Reshaping a minibinder against a PB1 domain

The surface covered by this binder, on a PB1 domain-containing protein from Rhamnella rubrinervis, includes a largely hydrophobic strand edge and a group of loops bearing acidic side chains and a tyrosine. The binder was a 70-residue design with an N-terminal loop and two helices. Every structure and outcome described here was predicted by computation, not measured.

Target sequence: MGGSGTLGNRQGGYSTAASDSSTVKIKALFYIEGTPTLSASDGKLQIAEGGLPHIVYLRNDVSYEQFKKIIWSLTPGYCHCIGCYTVCYYLPGQGLIALKTEDDMKNMLEEFNVLNRIQKSLMLKIFVDG

Starting binder: PPSRTLVTPAYQREELPGKIARTRRDIRMLRRFLRQDGGSAAGARVRRLLRRFRRRLRRKRRRLRAALAA

Computed backbone of the complex, before any changes:
């Protein structure tokens, strides 16, 4: 097995640096077809209608393709055309933010990584509408 | 700085009519299928989808009414 190509299989990622690459996971709640609103009086998030929250631990380096696959796995009963879901998330202090692009996802992850340093109990709330 | 699109009543007033139109189009397509092949096992699956899509349409219309009232 001298094929060093496999030893470029350096899962070395797992033996040397990888110990830290797996340490940051964001606890996310995926609400499927719930209706998020912000209270006019205090700006607090309220969720109406039949959202079904699902807990998912997202790596902070999740790819946009993996993110989309997670959403597809949570909505198997919807039988939709590809790309028919819309997504938003709640950012404390800012409100509900539309997520339409890969850059939107990256911004969401960056914003939440910062918030997690301040309050580690915060959960990322993501709303998916079919 | 990264731009953000807030989901406000104004945003919903802009976005929901298109989503409603798309859902209505999908419902029409499913109804066409049932007229052609409604007795098959595929027809039974399409009837389940049609019920689901009609529920979505009702929900989106409620959300649009709420956004218009805000």
């Amino acid at each position: 097995m001298g094929g060093s190509g496999t030893l470029g299989n350096r899962q070395g990622g797992y033996s040397t640096a990888a110990s830290d690459s797996s340490t940051v996971k964001i606890k996310a709640l995926f609400y499927i077809e719930g209706t998020p609103t912000l209270s006019a009086s205090d700006g607090k998030l309220q969720i109406a209608e039949g959202g079904l929250p699902h807990i998912v631990y997202l790596r902070n380096d999740v790819s946009y393709e993996q993110f989309k696959k997670i959403i597809w796995s949570l909505t198997p009963g919807y039988c939709h055309c590809i790309g028919c879901y819309t997504v938003c998330y709640y950012l404390p202090g800012q409100g509900l933010i539309a997520l339409k692009t890969e850059d939107d996802m990256k911004n969401m992850l960056e914003e939440f990584n910062v918030l997690n340093r301040i309050q580690k109990s915060l959960m990322l709330k993501i709303f998916v509408d079919g | 700085p990264p731009s953000r699109t807030l989901v406000t009543p104004a945003y919903q007033r802009e976005e929901l009519p298109g989503k409603i139109a798309r859902t209505r189009r999908d419902i029409r397509m499913l109804r066409r299928f049932l007229r052609q092949d409604g007795g098959s096992a595929a027809g039974a699956r399409v009837r389940r989808l049609l019920r689901r899509f009609r529920r979505r349409l009702r929900r989106k219309r409620r959300r649009l009414r709420a956004a218009l009232a805000a």

In the starting model, the binder's T5 and V7 formed backbone hydrogen bonds with target A98 and L96, while its R4 made a salt bridge to target E111. Helix 1 met target T86, A98 and K100, and helix 2 presented basic residues to target E33, E49 and D129. Each candidate was built from the running best, initially this design, and compared with it.

Y11F + R63M ranked about level with the start and was not kept. F11 still lay against target A98 and also reached K100. M63 stayed on target T35 but gave up the arginine's hydrogen bonds to G34 and T35 and its salt bridge to D129, suggesting that these were dispensable.

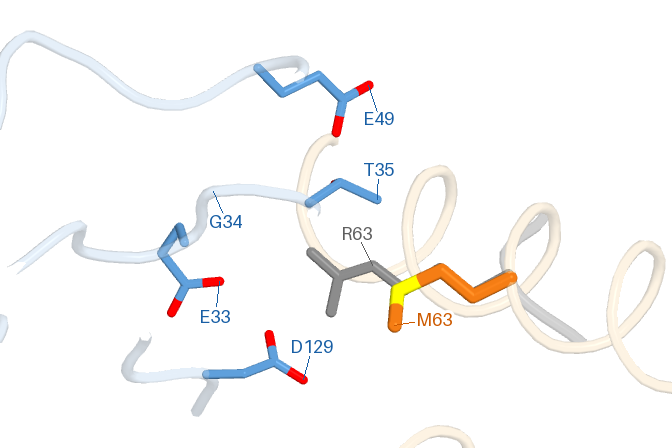
R63M near target G34, T35 and D129, with the old side chain gray, the new one orange and target residues blue. These views use one predicted model apiece and draw its polar contacts as dashes; the text follows the consensus of the predictions, so the two can differ.

V7A + F53L ranked far worse. The candidate could not be placed reliably on the target, so its contacts are unknown. V7 had nestled against target L96, I97 and A98, whereas F53 only grazed Y78, making the loss of valine's bulk the likelier cause.

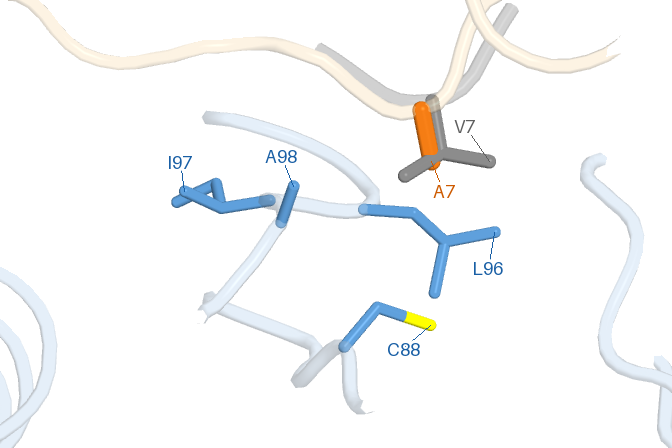
V7A beside target C88, L96, I97 and A98.

L6H + R59E was a poorer predicted binder. H6 traded packing against target I97 for a hydrogen bond to the Q94 backbone. The charge reversal at binder position 59 removed salt bridges to target E33 and D129. Either change could have contributed.

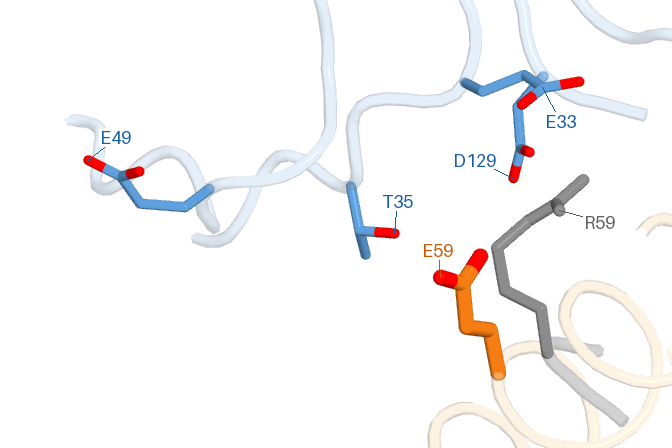
R59E among target E33, T35, E49 and D129.

Y11W + R63Y was disfavored by the calculation. The larger W11 found nothing beyond target A98, and Y63 rested on target T35 and E49 without the arginine's polar bonds. Binder R59 also lost its bridge to target D129, perhaps disturbed by the nearby ring.

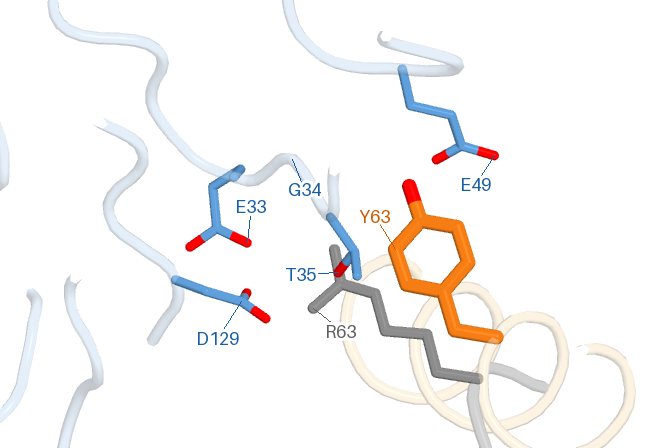
R63Y near target T35, E49 and D129.

R4H + Y11W ranked lower. H4 kept contact with target I97 and hydrogen-bonded to Q94, but this shorter, mostly neutral side chain lost the salt bridge to E111. W11 again offered only the contact with target A98 that tyrosine already made.

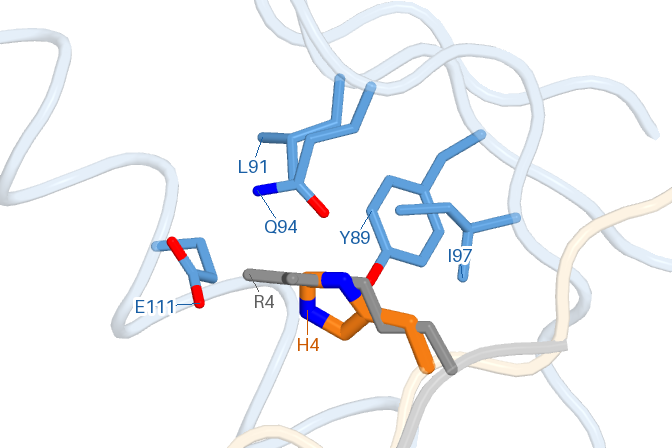
R4H with target L91, Q94, I97 and E111.

L6S + F53D was expected to be a weaker binder. Its position on the target was too uncertain to interpret. Both mutations made hydrophobic residues polar, which may have cost L6's packing against target I97 or unsettled the binder's own fold.

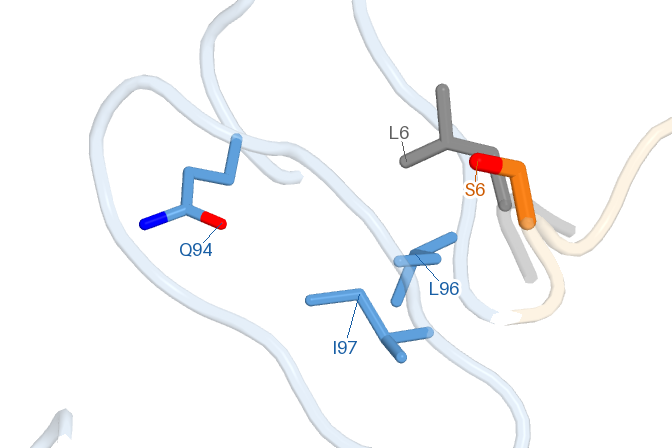
L6S beside target Q94, L96 and I97.

R52F + R63Q ranked better and became the running best. Where R52 had only brushed target G77, F52 packed against E33 and Y78, plausibly because a broad, flat ring suits a tyrosine neighbor. Q63 kept contact with target T35 without the arginine's polar bonds, and binder K19 gained a salt bridge and a hydrogen bond to target D129.

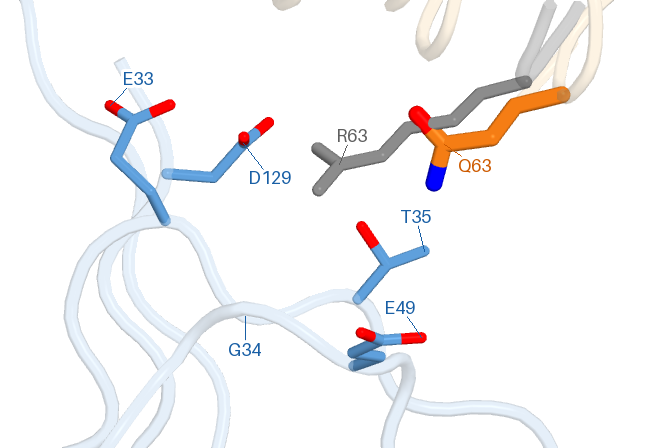
R63Q near target G34, T35 and D129.

L49A + K60H was favored by the calculation, and both mutations were carried forward. The smaller A49 still touched target Y78, while binder F52 now reached target C79, possibly helped by the extra room. H60 replaced lysine's salt bridge to target D129 with a hydrogen bond and close packing.

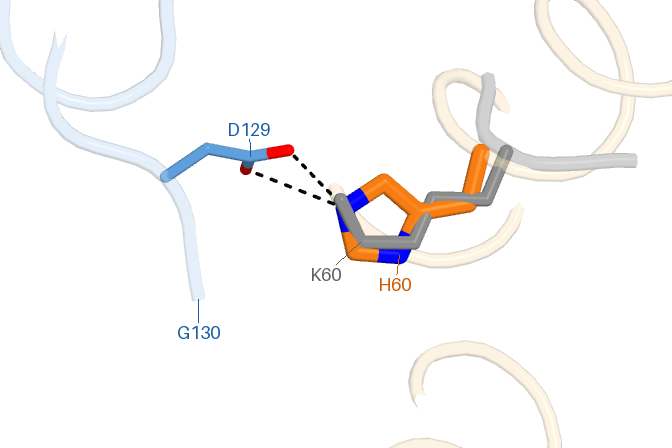
K60H beside target D129 and G130.

Y11L + R59N ranked lower than the new running best. L11 lost the aromatic ring's packing against target A98 and scarcely reached K100. The short, neutral N59 kept neither of the arginine's bridges to target E33 and D129, so both helices gave up contacts.

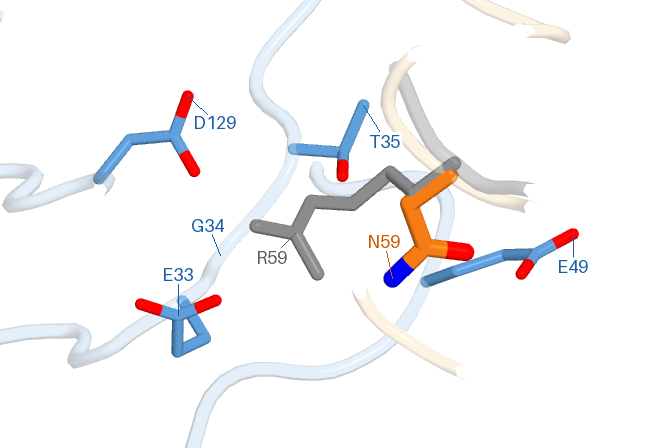
R59N among target E33, E49 and D129.

P2E + K19R was a poorer predicted binder. Binder position 2 hardly met target N107 in either form. R19 preserved the hydrogen bond to target T86 but lost the D129 salt bridge and G130 contact, suggesting that lysine's shape mattered as well as its charge.

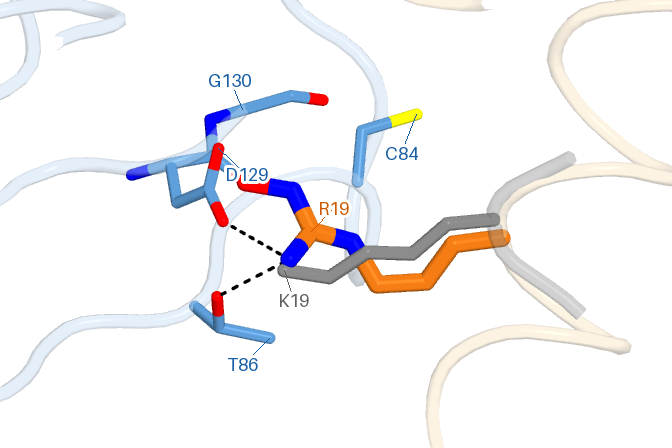
K19R with target T86, D129 and G130.

E15D + R59Y ranked far lower. One methylene shorter than glutamate, D15 no longer formed a salt bridge to target K100. Y59 left target E33 and D129 to lie against T35, which binder Q63 stopped touching.

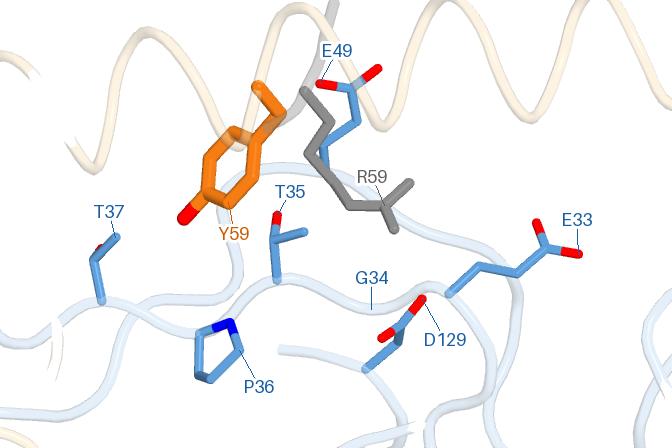
R59Y near target E33, T35 and D129.

Q12Y + A66R was expected to be a stronger binder and took over as the running best. Neither original residue had held a consistent target contact. Y12 now lay along target T35, P36 and T37 and hydrogen-bonded to the P36 backbone, as tyrosine's ring and hydroxyl equip it to do. The long, positive R66 reached target E49 to form a salt bridge. These gains apparently outweighed the contacts that binder Y11 and E15 lost with target K100.

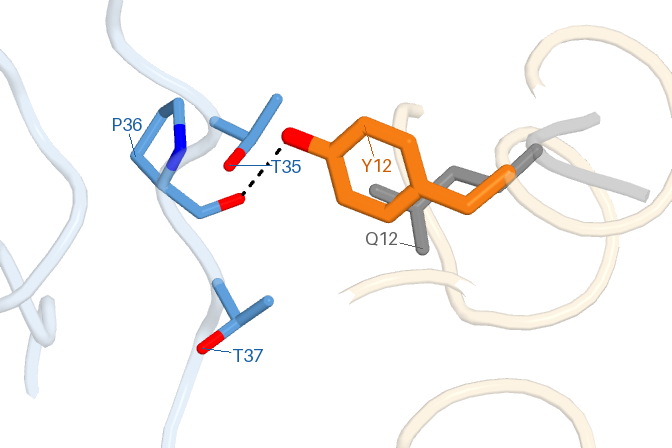
Q12Y beside target T35, P36 and T37.

F52R + R59E ranked about the same, leaving the running best in place. R52 still packed against target P76 and Y78, while E59 exchanged the bridges to target E33 and D129 for a hydrogen bond to T35. Binder R62 and R66 also lost their bridges to target E49. The contacts do not explain why so much loss was tolerated.

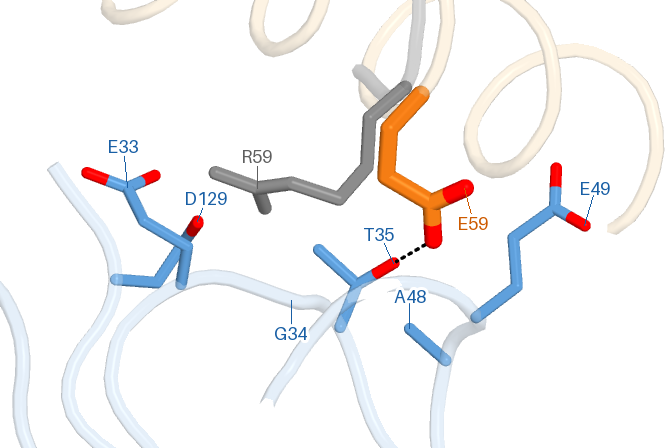
R59E with target E33, T35, E49 and D129.

R4S + F52L was strongly disfavored by the calculation. S4 lost the bonds to target Q94 and E111 and only skimmed I97. L52 retained target Y78 but let go of E33, P76 and C79. Binder Y12 also lost its hydrogen bond to target P36, so the effects seemed to spread beyond the mutated sites.

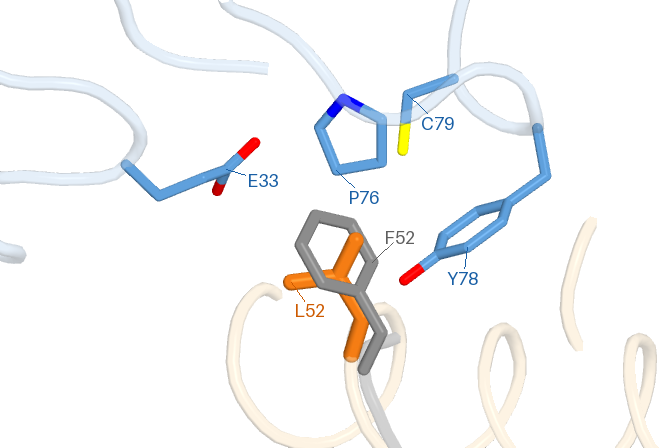
F52L against target E33, P76, Y78 and C79.

R4I + R59P was a much poorer predicted binder. I4 touched target I97 but could not replace the polar bonds to Q94 and E111. P59 lost the bridges to target E33 and D129, and the binder shifted on the target. Proline lacks the backbone NH that a helix relies on and may have distorted helix 2.

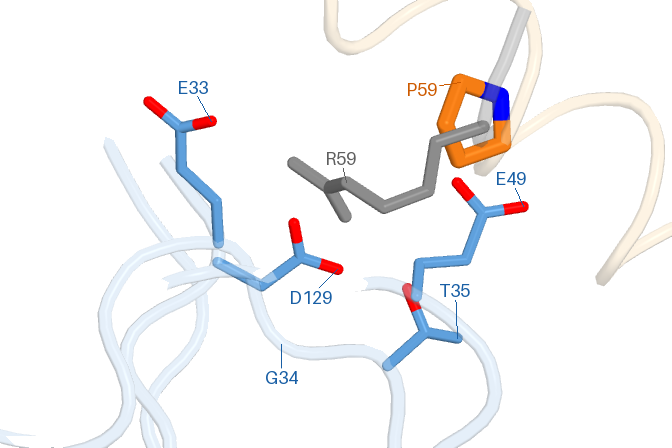
R59P near target E33, E49 and D129.

F52G + F53N ranked worse. With no side chain, G52 gave up the packing across target E33, P76, Y78 and C79, retaining only a glancing touch on Y78. Binder position 53 stayed marginal to the interface. Lost packing and a more flexible helix are both plausible causes.

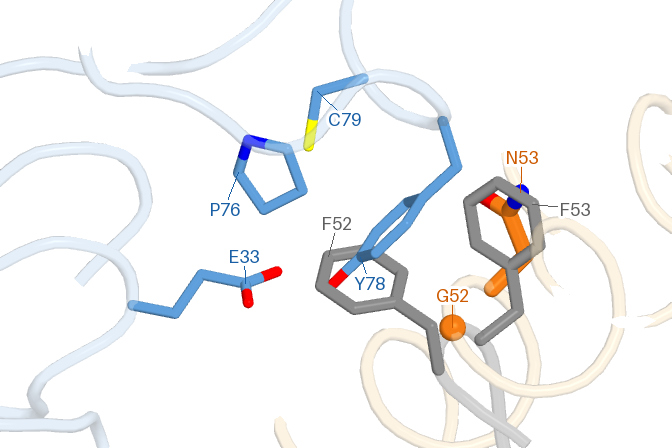
F52G + F53N with target E33, P76, Y78 and C79.

Y12N + V46T was expected to be a much weaker binder. N12 kept none of tyrosine's hold on target T35, P36 and T37. Binder position 46 had no lasting target contact before or after, which points to the missing tyrosine, although V46T might have affected the fold.

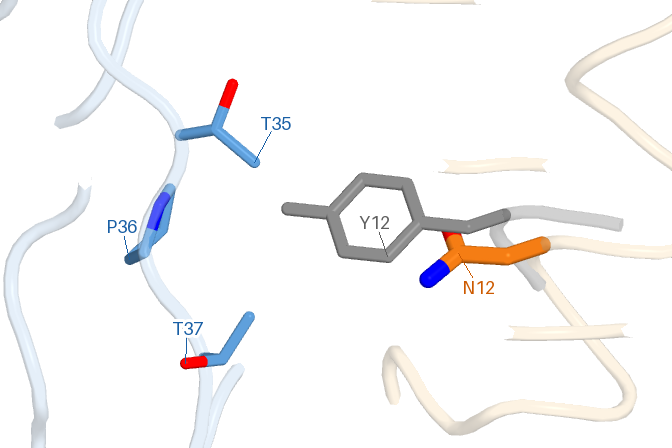
Y12N beside target T35, P36 and T37.

A49Q + R66A ranked lower. Binder Q49 touched target Y78 as alanine had, while A66 lost both packing and the salt bridge with target E49. Removing the arginine seems the more likely reason.

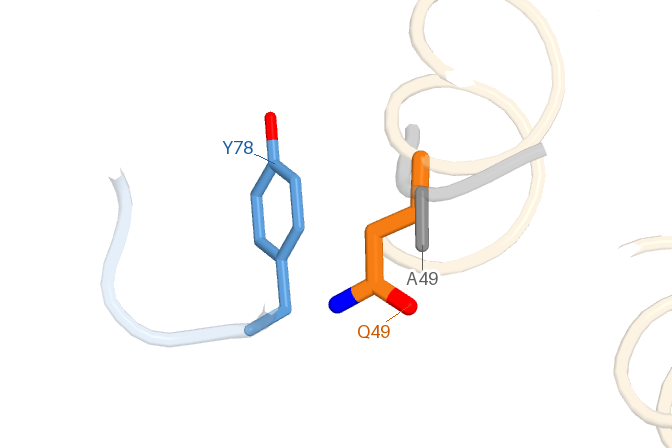
A49Q next to target Y78.

The best design overall carried Q12Y + L49A + R52F + K60H + R63Q + A66R. It ranked far better than the start, and its interface was predicted with confidence.

Final binder: PPSRTLVTPAYYREELPGKIARTRRDIRMLRRFLRQDGGSAAGARVRRALRFFRRRLRRHRRQLRRALAA

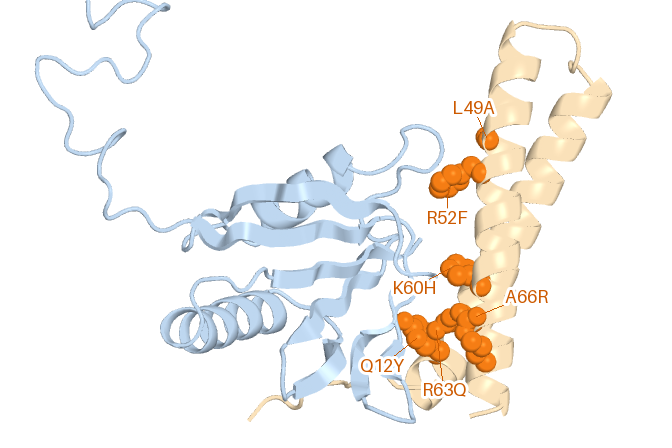
The whole final complex, with the target pale blue, the binder pale orange and side chains that differ from the start as orange spheres.

Because the mutations came in pairs, preferences at single positions are inferences. Along the target's strand edge, the predictions favor a binder loop that pairs through the backbones of T5 and V7, with hydrophobic side chains at positions 6 and 7 and an arginine at 4 to reach target E111. On helix 1, they favor tyrosine or phenylalanine at 11 over target A98, tyrosine at 12 against target T35 to T37, and lysine at 19 between target T86 and D129.

On helix 2, they favor a large side chain such as phenylalanine at 52 beside target Y78, alanine at 49 together with histidine at 60, and arginine at 66 facing target E49. Binder position 63 did not need a charge. Arginine at 59 is a reasonable default near target E33 and D129, although glutamate was tolerated alongside F52R. The predictions argue against shrinking binder residues 4, 7, 12 or 52, enlarging 11 to tryptophan, or putting proline or glycine into the contact face of helix 2.